The target is a glutaredoxin domain-containing protein from Rhizobiaceae.

Target sequence: MGWKIVSRPDCKWCTRAKAHLAVRGIDFEEEHLDTLEAQLAFKESTGHDTFPQIWDGDQHVGGFSQLRIHLA

Starting nanobody, numbered sequentially along the chain: QVQLVESGGGLVQAGGSLRLSCAASGRTSSILSMGWFRQAQGKEREFVATIVLKSGTTYYTNSVKGRFTISRDDATNTVYLQMNSLKPEDTAIYYCAANTRYVPGGYKKVEAMDYWGQGTQVTVSS

Co-folded model of the target and the binder:
Amino acid sequence: MGWKIVSRPDCKWCTRAKAHLAVRGIDFEEEHLDTLEAQLAFKESTGHDTFPQIWDGDQHVGGFSQLRIHLA
Amino acid sequence: QVQLVESGGGLVQAGGSLRLSCAASGRTSSILSMGWFRQAQGKEREFVATIVLKSGTTYYTNSVKGRFTISRDDATNTVYLQMNSLKPEDTAIYYCAANTRYVPGGYKKVEAMDYWGQGTQVTVSS
């Protein structure tokens, strides 16, 4: 399993997280949750209501702050 | 890389109770939801109960509501299933399961579970 980011529209931290991976040459899959319904389903399934949410394989990294520490 | 180990199964009379335990080890901070599925002889594995670990929200299949209670101990990464008022139709192999990657509704879907325990037999005699 590779990298995955779950994101939403109008999310500066999602943009920064994607940029952070991209400048390091890290390929990732993005699941962009375009609707409030999709975002609520995400919260229902995971308990998270903030974005981005980032995975390194099966390891849940968290959001952008955690990503910076993870890649430091 | 999560490992799940169930315990607590056995033989019990109808109307009795059992408590199942599932201990998680490994990369447990990555677990989104954790819970129980069961498979009776000749049937497909079905959802029983799960807990979404971040929120503490619990979900149950209709046939066990009011009789089964899922709970957790975060200090030991252990999830419990208290099964009361057991019926012969509850007879099955009970599997602990966990998912670490988001799937819509994944807390109740067999295909969304990334990790499975070995299973523990629950047999309810009439």

All structures and binding effects described here are computed, not measured.

## Mutant 1: V103T

True or false: the V103T mutant and the starting nanobody bind the target about equally?

Prediction: False; the mutant is expected to bind better. In CDR3, Val103 only grazes target Ser45, whereas the similarly sized Thr103 offers a hydroxyl and hydrogen-bonds to target Lys4. That bond plausibly explains the gain, although packing also shifts elsewhere. This mutant becomes the parent sequence.

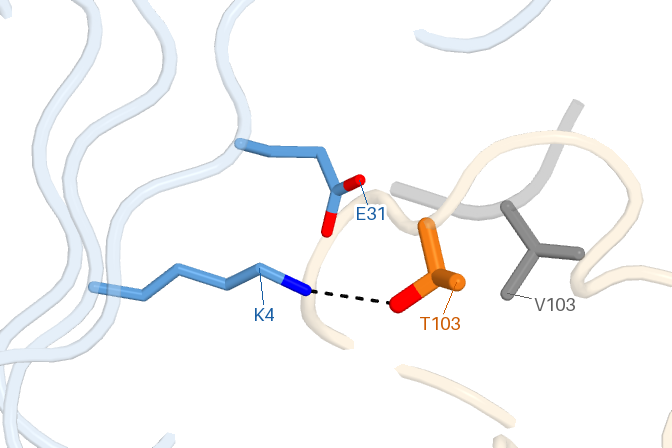
V103T with target Lys4 and Glu31, showing the old side chain in gray, the new one in orange and target residues in blue. These views use one predicted model apiece and draw its polar contacts as dashes; a bond that most other predictions lack is treated as absent in the text.

## Mutant 2: Y102T

How does Y102T affect complex formation?

Prediction: Complex formation is strongly disfavoured in the model. In CDR3, Tyr102 lies against target Val6, Phe42, Ser45 and Thr46, while its backbone hydrogen-bonds to target Lys4. With threonine, no reliable binding arrangement emerges, probably because a short side chain cannot fill the ring's space.

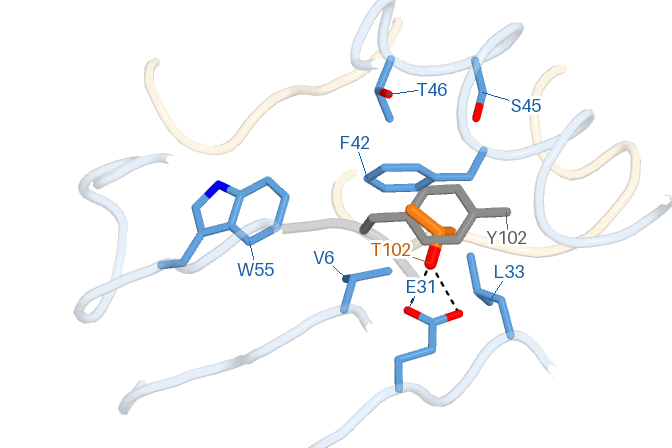
Y102T with target residues including Val6, Phe42, Ser45 and Thr46.

## Mutant 3: K54S

Before K54S goes on an order sheet, does it hurt binding?

Prediction: Yes, predicted binding suffers badly. Lys54 in CDR2 rests on target Thr46 and Gly47, where a helix ends. The serine mutant cannot be placed on the target with confidence, suggesting that this contact needs a longer side chain.

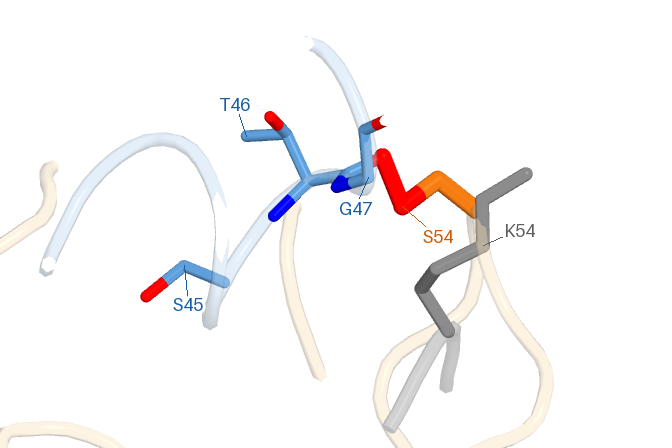
K54S with target Ser45, Thr46 and Gly47.

## Mutant 4: Y102W

Is Y102W a gain, a loss or neutral for binding?

Prediction: A computed loss. Trp102 keeps the backbone bond to target Lys4, reaches target Glu31, Leu33 and Trp55, and hydrogen-bonds to target Ser45. However, binder Thr103 loses its bond to target Lys4, and CDR1 and CDR2 packing shifts. The larger ring may gain its contacts at its neighbours' expense.

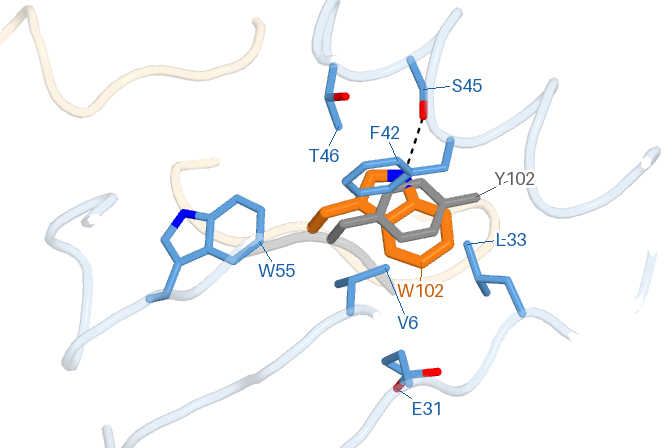
Y102W with target residues including Glu31, Leu33, Phe42 and Trp55.

## Mutant 5: R101K

True or false: the R101K mutant and the parent sequence bind about equally?

Prediction: False; modelled binding is far worse. Arg101 in CDR3 forms a salt bridge with target Glu29, hydrogen-bonds to the backbone of target Gly2, and touches target Met1, Lys4, Trp55 and Gly57. Lysine keeps the charge yet yields no dependable complex, so arginine's reach and flat guanidinium group probably matter.

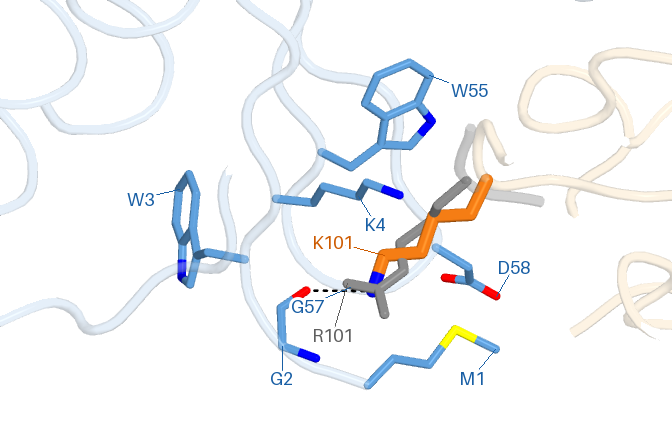
R101K with target residues including Met1, Gly2, Lys4 and Trp55.

## Mutant 6: N99D

What does N99D do to complex formation?

Prediction: Complex formation is expected to be favoured. Neither Asn99 nor Asp99 in CDR3 touches the target consistently, so contacts do not explain the gain. An effect on loop shape or overall charge is possible. N99D joins V103T in the parent sequence.

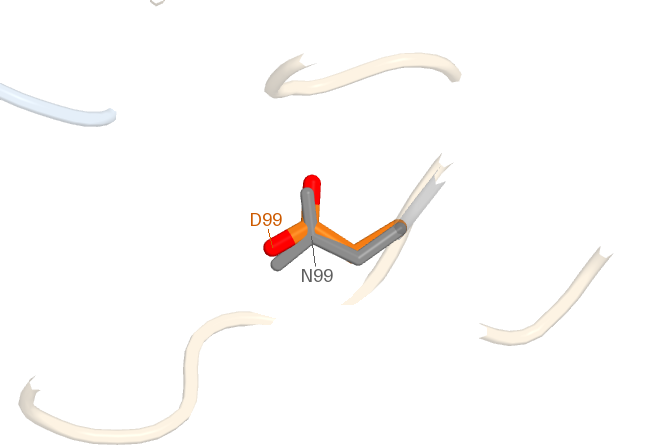
N99D, with no target residue close enough to be drawn.

## Mutant 7: Y102H

Would ordering the nanobody with Y102H cost any binding?

Prediction: Yes, a great deal of predicted binding is lost. Tyr102 fits against target Val6, Phe42, Ser45 and Thr46, but the histidine mutant finds no convincing fit. Its smaller, more polar ring presumably suits this partly hydrophobic patch poorly.

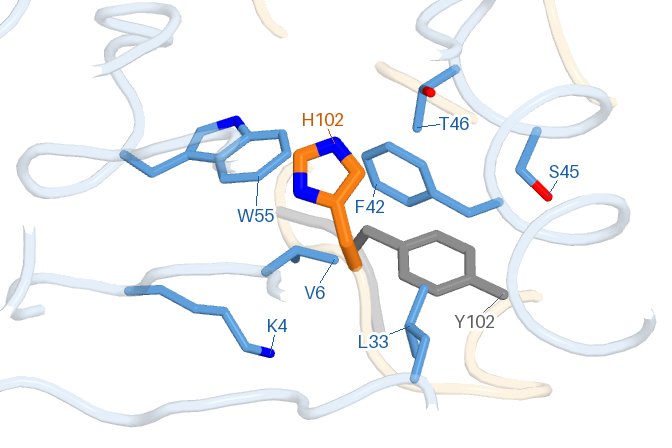
Y102H laid onto the parent sequence's pose, with target residues including Val6, Phe42 and Thr46.

## Mutant 8: R101H

Which label fits the effect of R101H on binding: gain, loss or neutral?

Prediction: A large modelled loss. The mutant has no trustworthy position on the target. Histidine is shorter than arginine and mostly uncharged, so it is unlikely to replace the salt bridge to target Glu29 or reach the backbone of target Gly2.

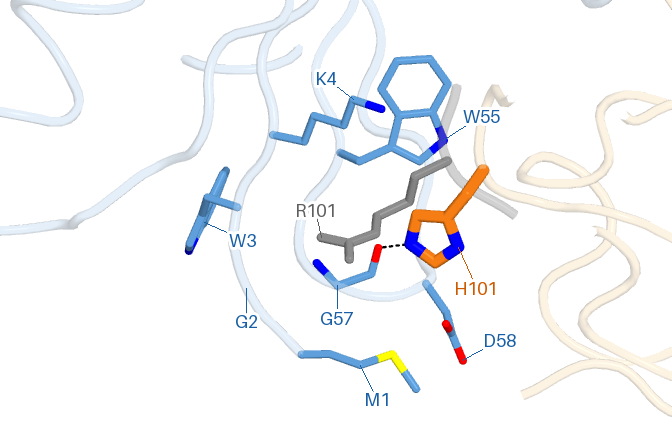
R101H with target residues including Met1, Gly2, Trp55 and Gly57.

## Mutant 9: Y102F

True or false: Y102F leaves binding about equal to that of the parent sequence?

Prediction: False; the mutant is computed to bind worse. Phe102 keeps the tyrosine's contacts and adds target Leu33 and Ala41, so lost contacts cannot explain this. The tyrosine hydroxyl may suit the patch's polar edge, although no specific bond supports that inference.

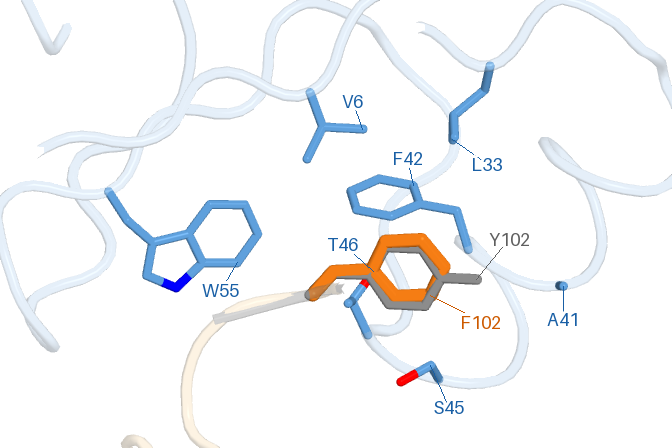
Y102F with target residues including Leu33, Ala41 and Phe42.

## Mutant 10: R101N

What happens to complex formation with R101N?

Prediction: It is expected to be strongly disfavoured. No well-defined complex emerges. Asparagine can form hydrogen bonds, but it is neutral and probably too short to span target Gly2, Glu29 and Trp55 as Arg101 does.

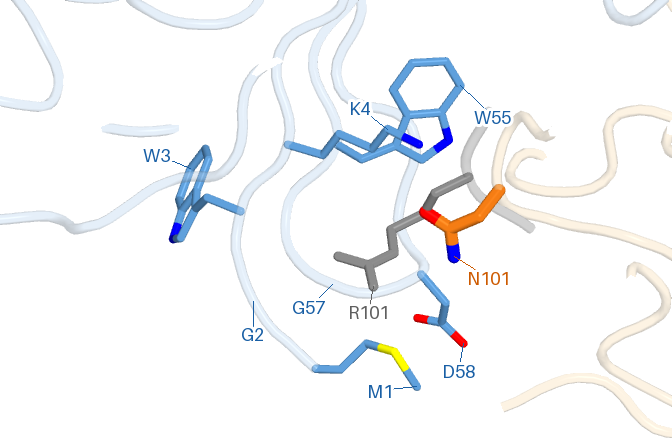
R101N with target residues including Gly2, Lys4 and Trp55.

## Mutant 11: S55G

If S55G is added to an order, does binding suffer?

Prediction: Yes, modelled binding weakens. Ser55 in CDR2 only brushes target Glu44, and Gly55 makes no lasting contact. Binder Arg101 also loses its packing against target Gly57. Glycine may loosen the loop, making the bound shape costlier to adopt.

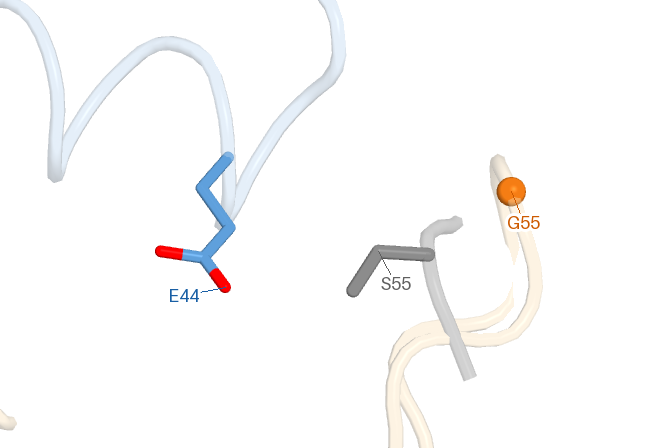
S55G with target Glu44.

## Mutant 12: S30H

Does S30H count as a binding gain, a loss or neutral?

Prediction: A large computed loss. Ser30 in CDR1 lightly touches target Asp58, while His30 leans on target Gln59. New contacts form elsewhere, but target Asp58 loses its salt bridge with binder Arg27 and its packing with binder Thr100. Binder Thr103 also releases target Lys4. The ring may be too bulky to preserve the arrangement around target Asp58.

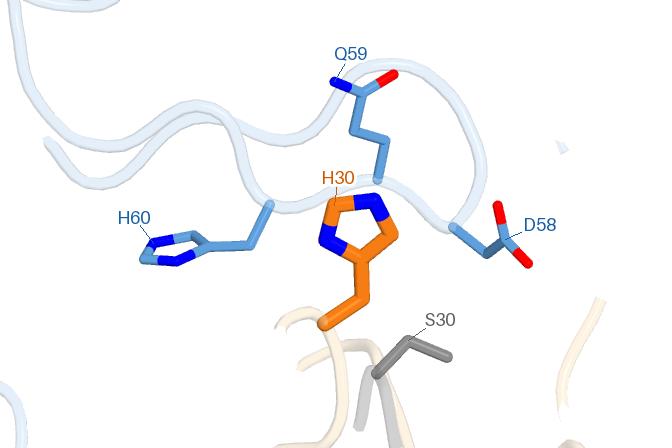
S30H with target Asp58, Gln59 and His60.

## Mutant 13: T57K

True or false: the T57K mutant binds about as well as the parent sequence?

Prediction: True; expected binding is about equal. Thr57 in CDR2 scarcely reaches target Glu44, and Lys57 forms no persistent contact despite the opposite charges. The position appears peripheral, and the change is not kept.

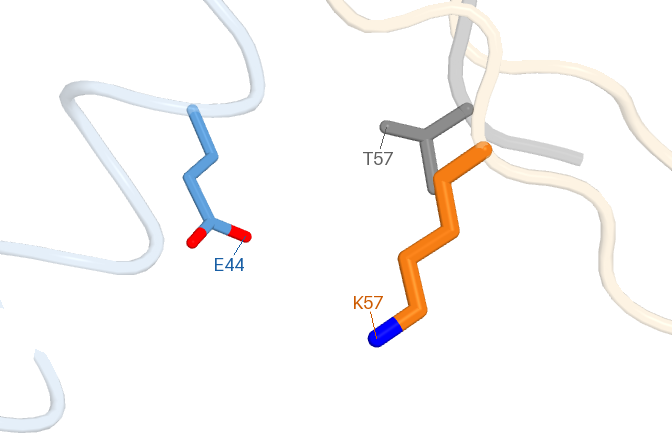
T57K with target Glu44.

## Mutant 14: T100N

How does complex formation respond to T100N?

Prediction: It is strongly disfavoured in the model. Like Thr100 in CDR3, Asn100 bonds through its backbone to target Trp55 and sits against target Asp58. It adds a hydrogen bond to that aspartate's backbone, and binder Tyr102 gains contact with target Trp55. These contacts do not explain the loss; perhaps threonine's branched side chain helps shape the loop.

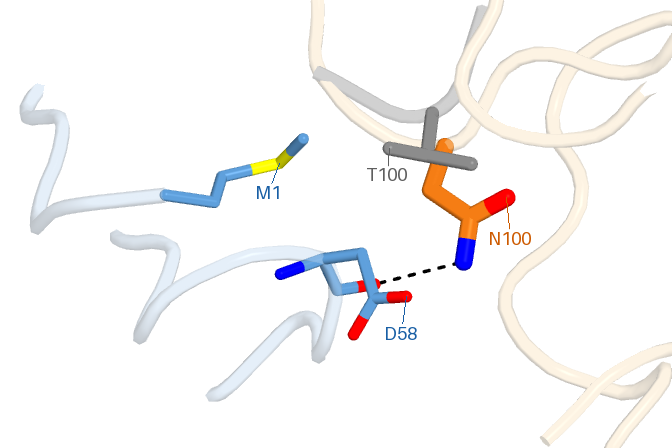
T100N with target Met1 and Asp58.

## Mutant 15: K54H

Before K54H is ordered, should any harm to binding be expected?

Prediction: No, predicted binding improves. His54 rests on target Thr46 and Gly47 just as Lys54 does, and binder Ser30 gains a hydrogen bond to the backbone of target Asp58. A ring may cover the helix end with less flexibility than lysine while supplying bulk that serine lacks. K54H joins V103T and N99D in the parent sequence.

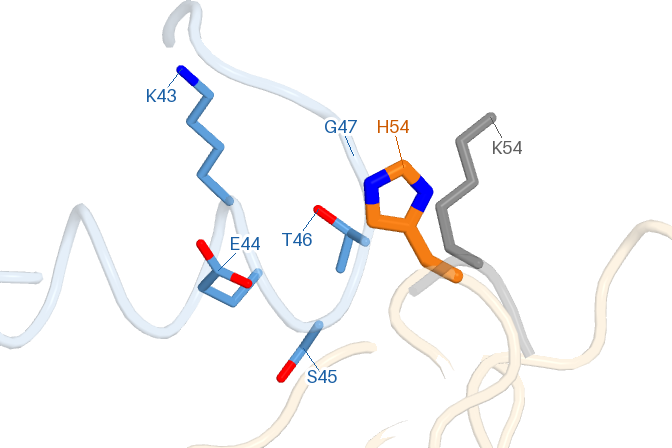
K54H with target residues Lys43 through Gly47.

## Mutant 16: L32F

Gain, loss or neutral: what is L32F for binding?

Prediction: A large expected loss. Leu32 in CDR1 nestles against target Thr46, whereas the phenylalanine mutant settles into no clear binding mode. Both side chains are hydrophobic, so the ring's size or shape is the likely problem.

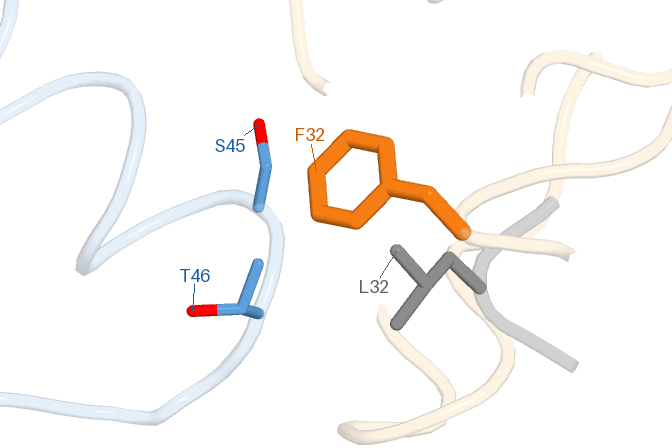
L32F with target Ser45 and Thr46.

## Mutant 17: T100N with His54 present

True or false: with K54H in the parent sequence, T100N leaves binding about the same?

Prediction: False; the mutant is modelled to bind worse. Asn100 retains threonine's backbone bond to target Trp55 and its packing against target Asp58. Again the contacts offer no explanation, but the preference for threonine holds in both backgrounds.

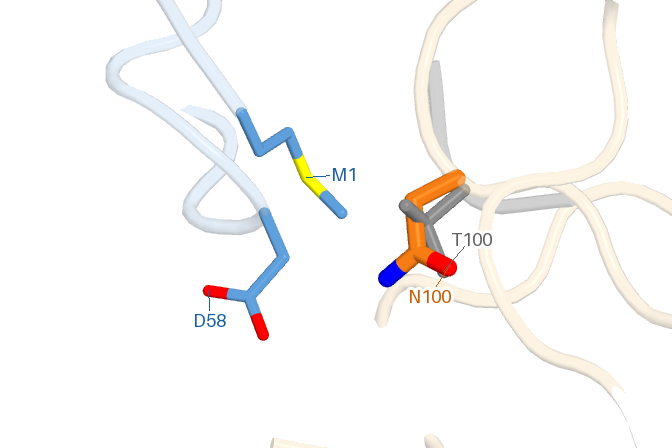
T100N with target Met1 and Asp58.

## Mutant 18: R101K with His54 and Asp99 present

How does R101K affect complex formation in the current parent sequence?

Prediction: Complex formation is computed to be strongly disfavoured. This time Lys101 can be placed, keeping the bond to target Gly2 and contact with target Lys4 and Trp55. It loses the salt bridge to target Glu29 and the packing on target Met1 and Gly57. Those interactions apparently outweigh any cost of arginine's charge lying near target Lys4.

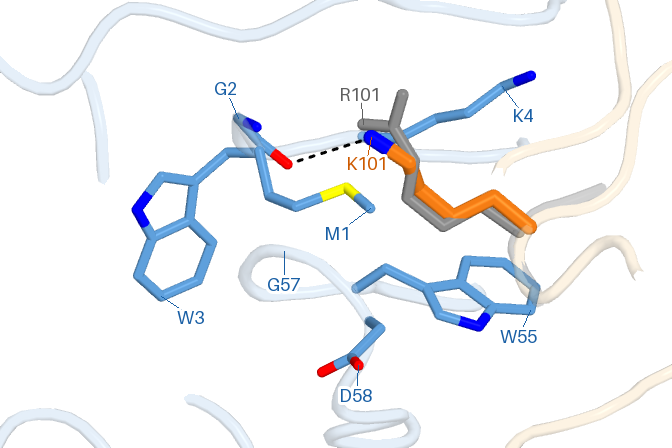
R101K with target residues including Met1, Gly2, Lys4 and Gly57.

## Mutant 19: P104F

Would putting P104F on the order sheet compromise binding?

Prediction: No, the modelled effect is essentially neutral. Pro104 in CDR3 lies against target Glu31. Phe104 instead bonds to that residue through its backbone and reaches target Ala38 and Ala41, while binder Tyr102 picks up target Leu33. Losing proline's rigidity may offset these additions. The change is not kept.

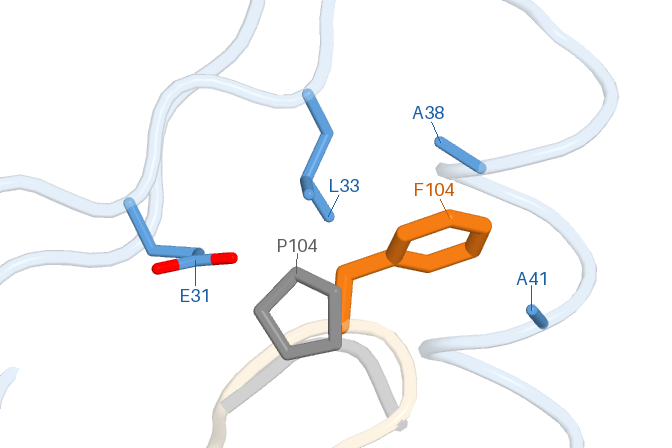
P104F with target Glu31, Leu33, Ala38 and Ala41.

## What the predictions favour

The best design overall is K54H+N99D+V103T, predicted to bind far better than the starting nanobody, with a confidently modelled interface.

Final sequence: QVQLVESGGGLVQAGGSLRLSCAASGRTSSILSMGWFRQAQGKEREFVATIVLHSGTTYYTNSVKGRFTISRDDATNTVYLQMNSLKPEDTAIYYCAADTRYTPGGYKKVEAMDYWGQGTQVTVSS

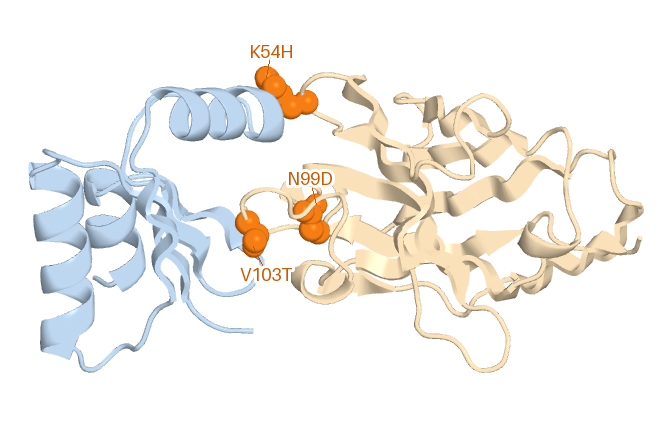
The whole final complex, with the target in pale blue, the binder in pale orange and side chains that differ from the start as orange spheres.

The predictions favour an interface carried by CDR3. Binder position 101 needs arginine, which links target Glu29, Gly2 and Trp55; lysine, histidine and asparagine all fall far short. Position 102 prefers tyrosine against target Val6, Phe42, Ser45 and Thr46, with phenylalanine and tryptophan worse and smaller residues far worse. Threonine is favoured on either side, at 100 against target Asp58 and at 103 for a hydrogen bond to target Lys4. Binder Asp99 helps without steady contact.

Around this core, the models favour binder His54 and Leu32 at the helix end near target Thr46. They also favour a small Ser30, which joins binder Arg27 and Tyr115 in polar contacts with target Asp58.

The predictions argue against bulky rings at binder positions 30 and 32, a short side chain at 54 and glycine at 55, while positions 57 and 104 tolerate the changes tried. Added contacts alone are a poor guide, since several mutants gain them and are still predicted to bind worse.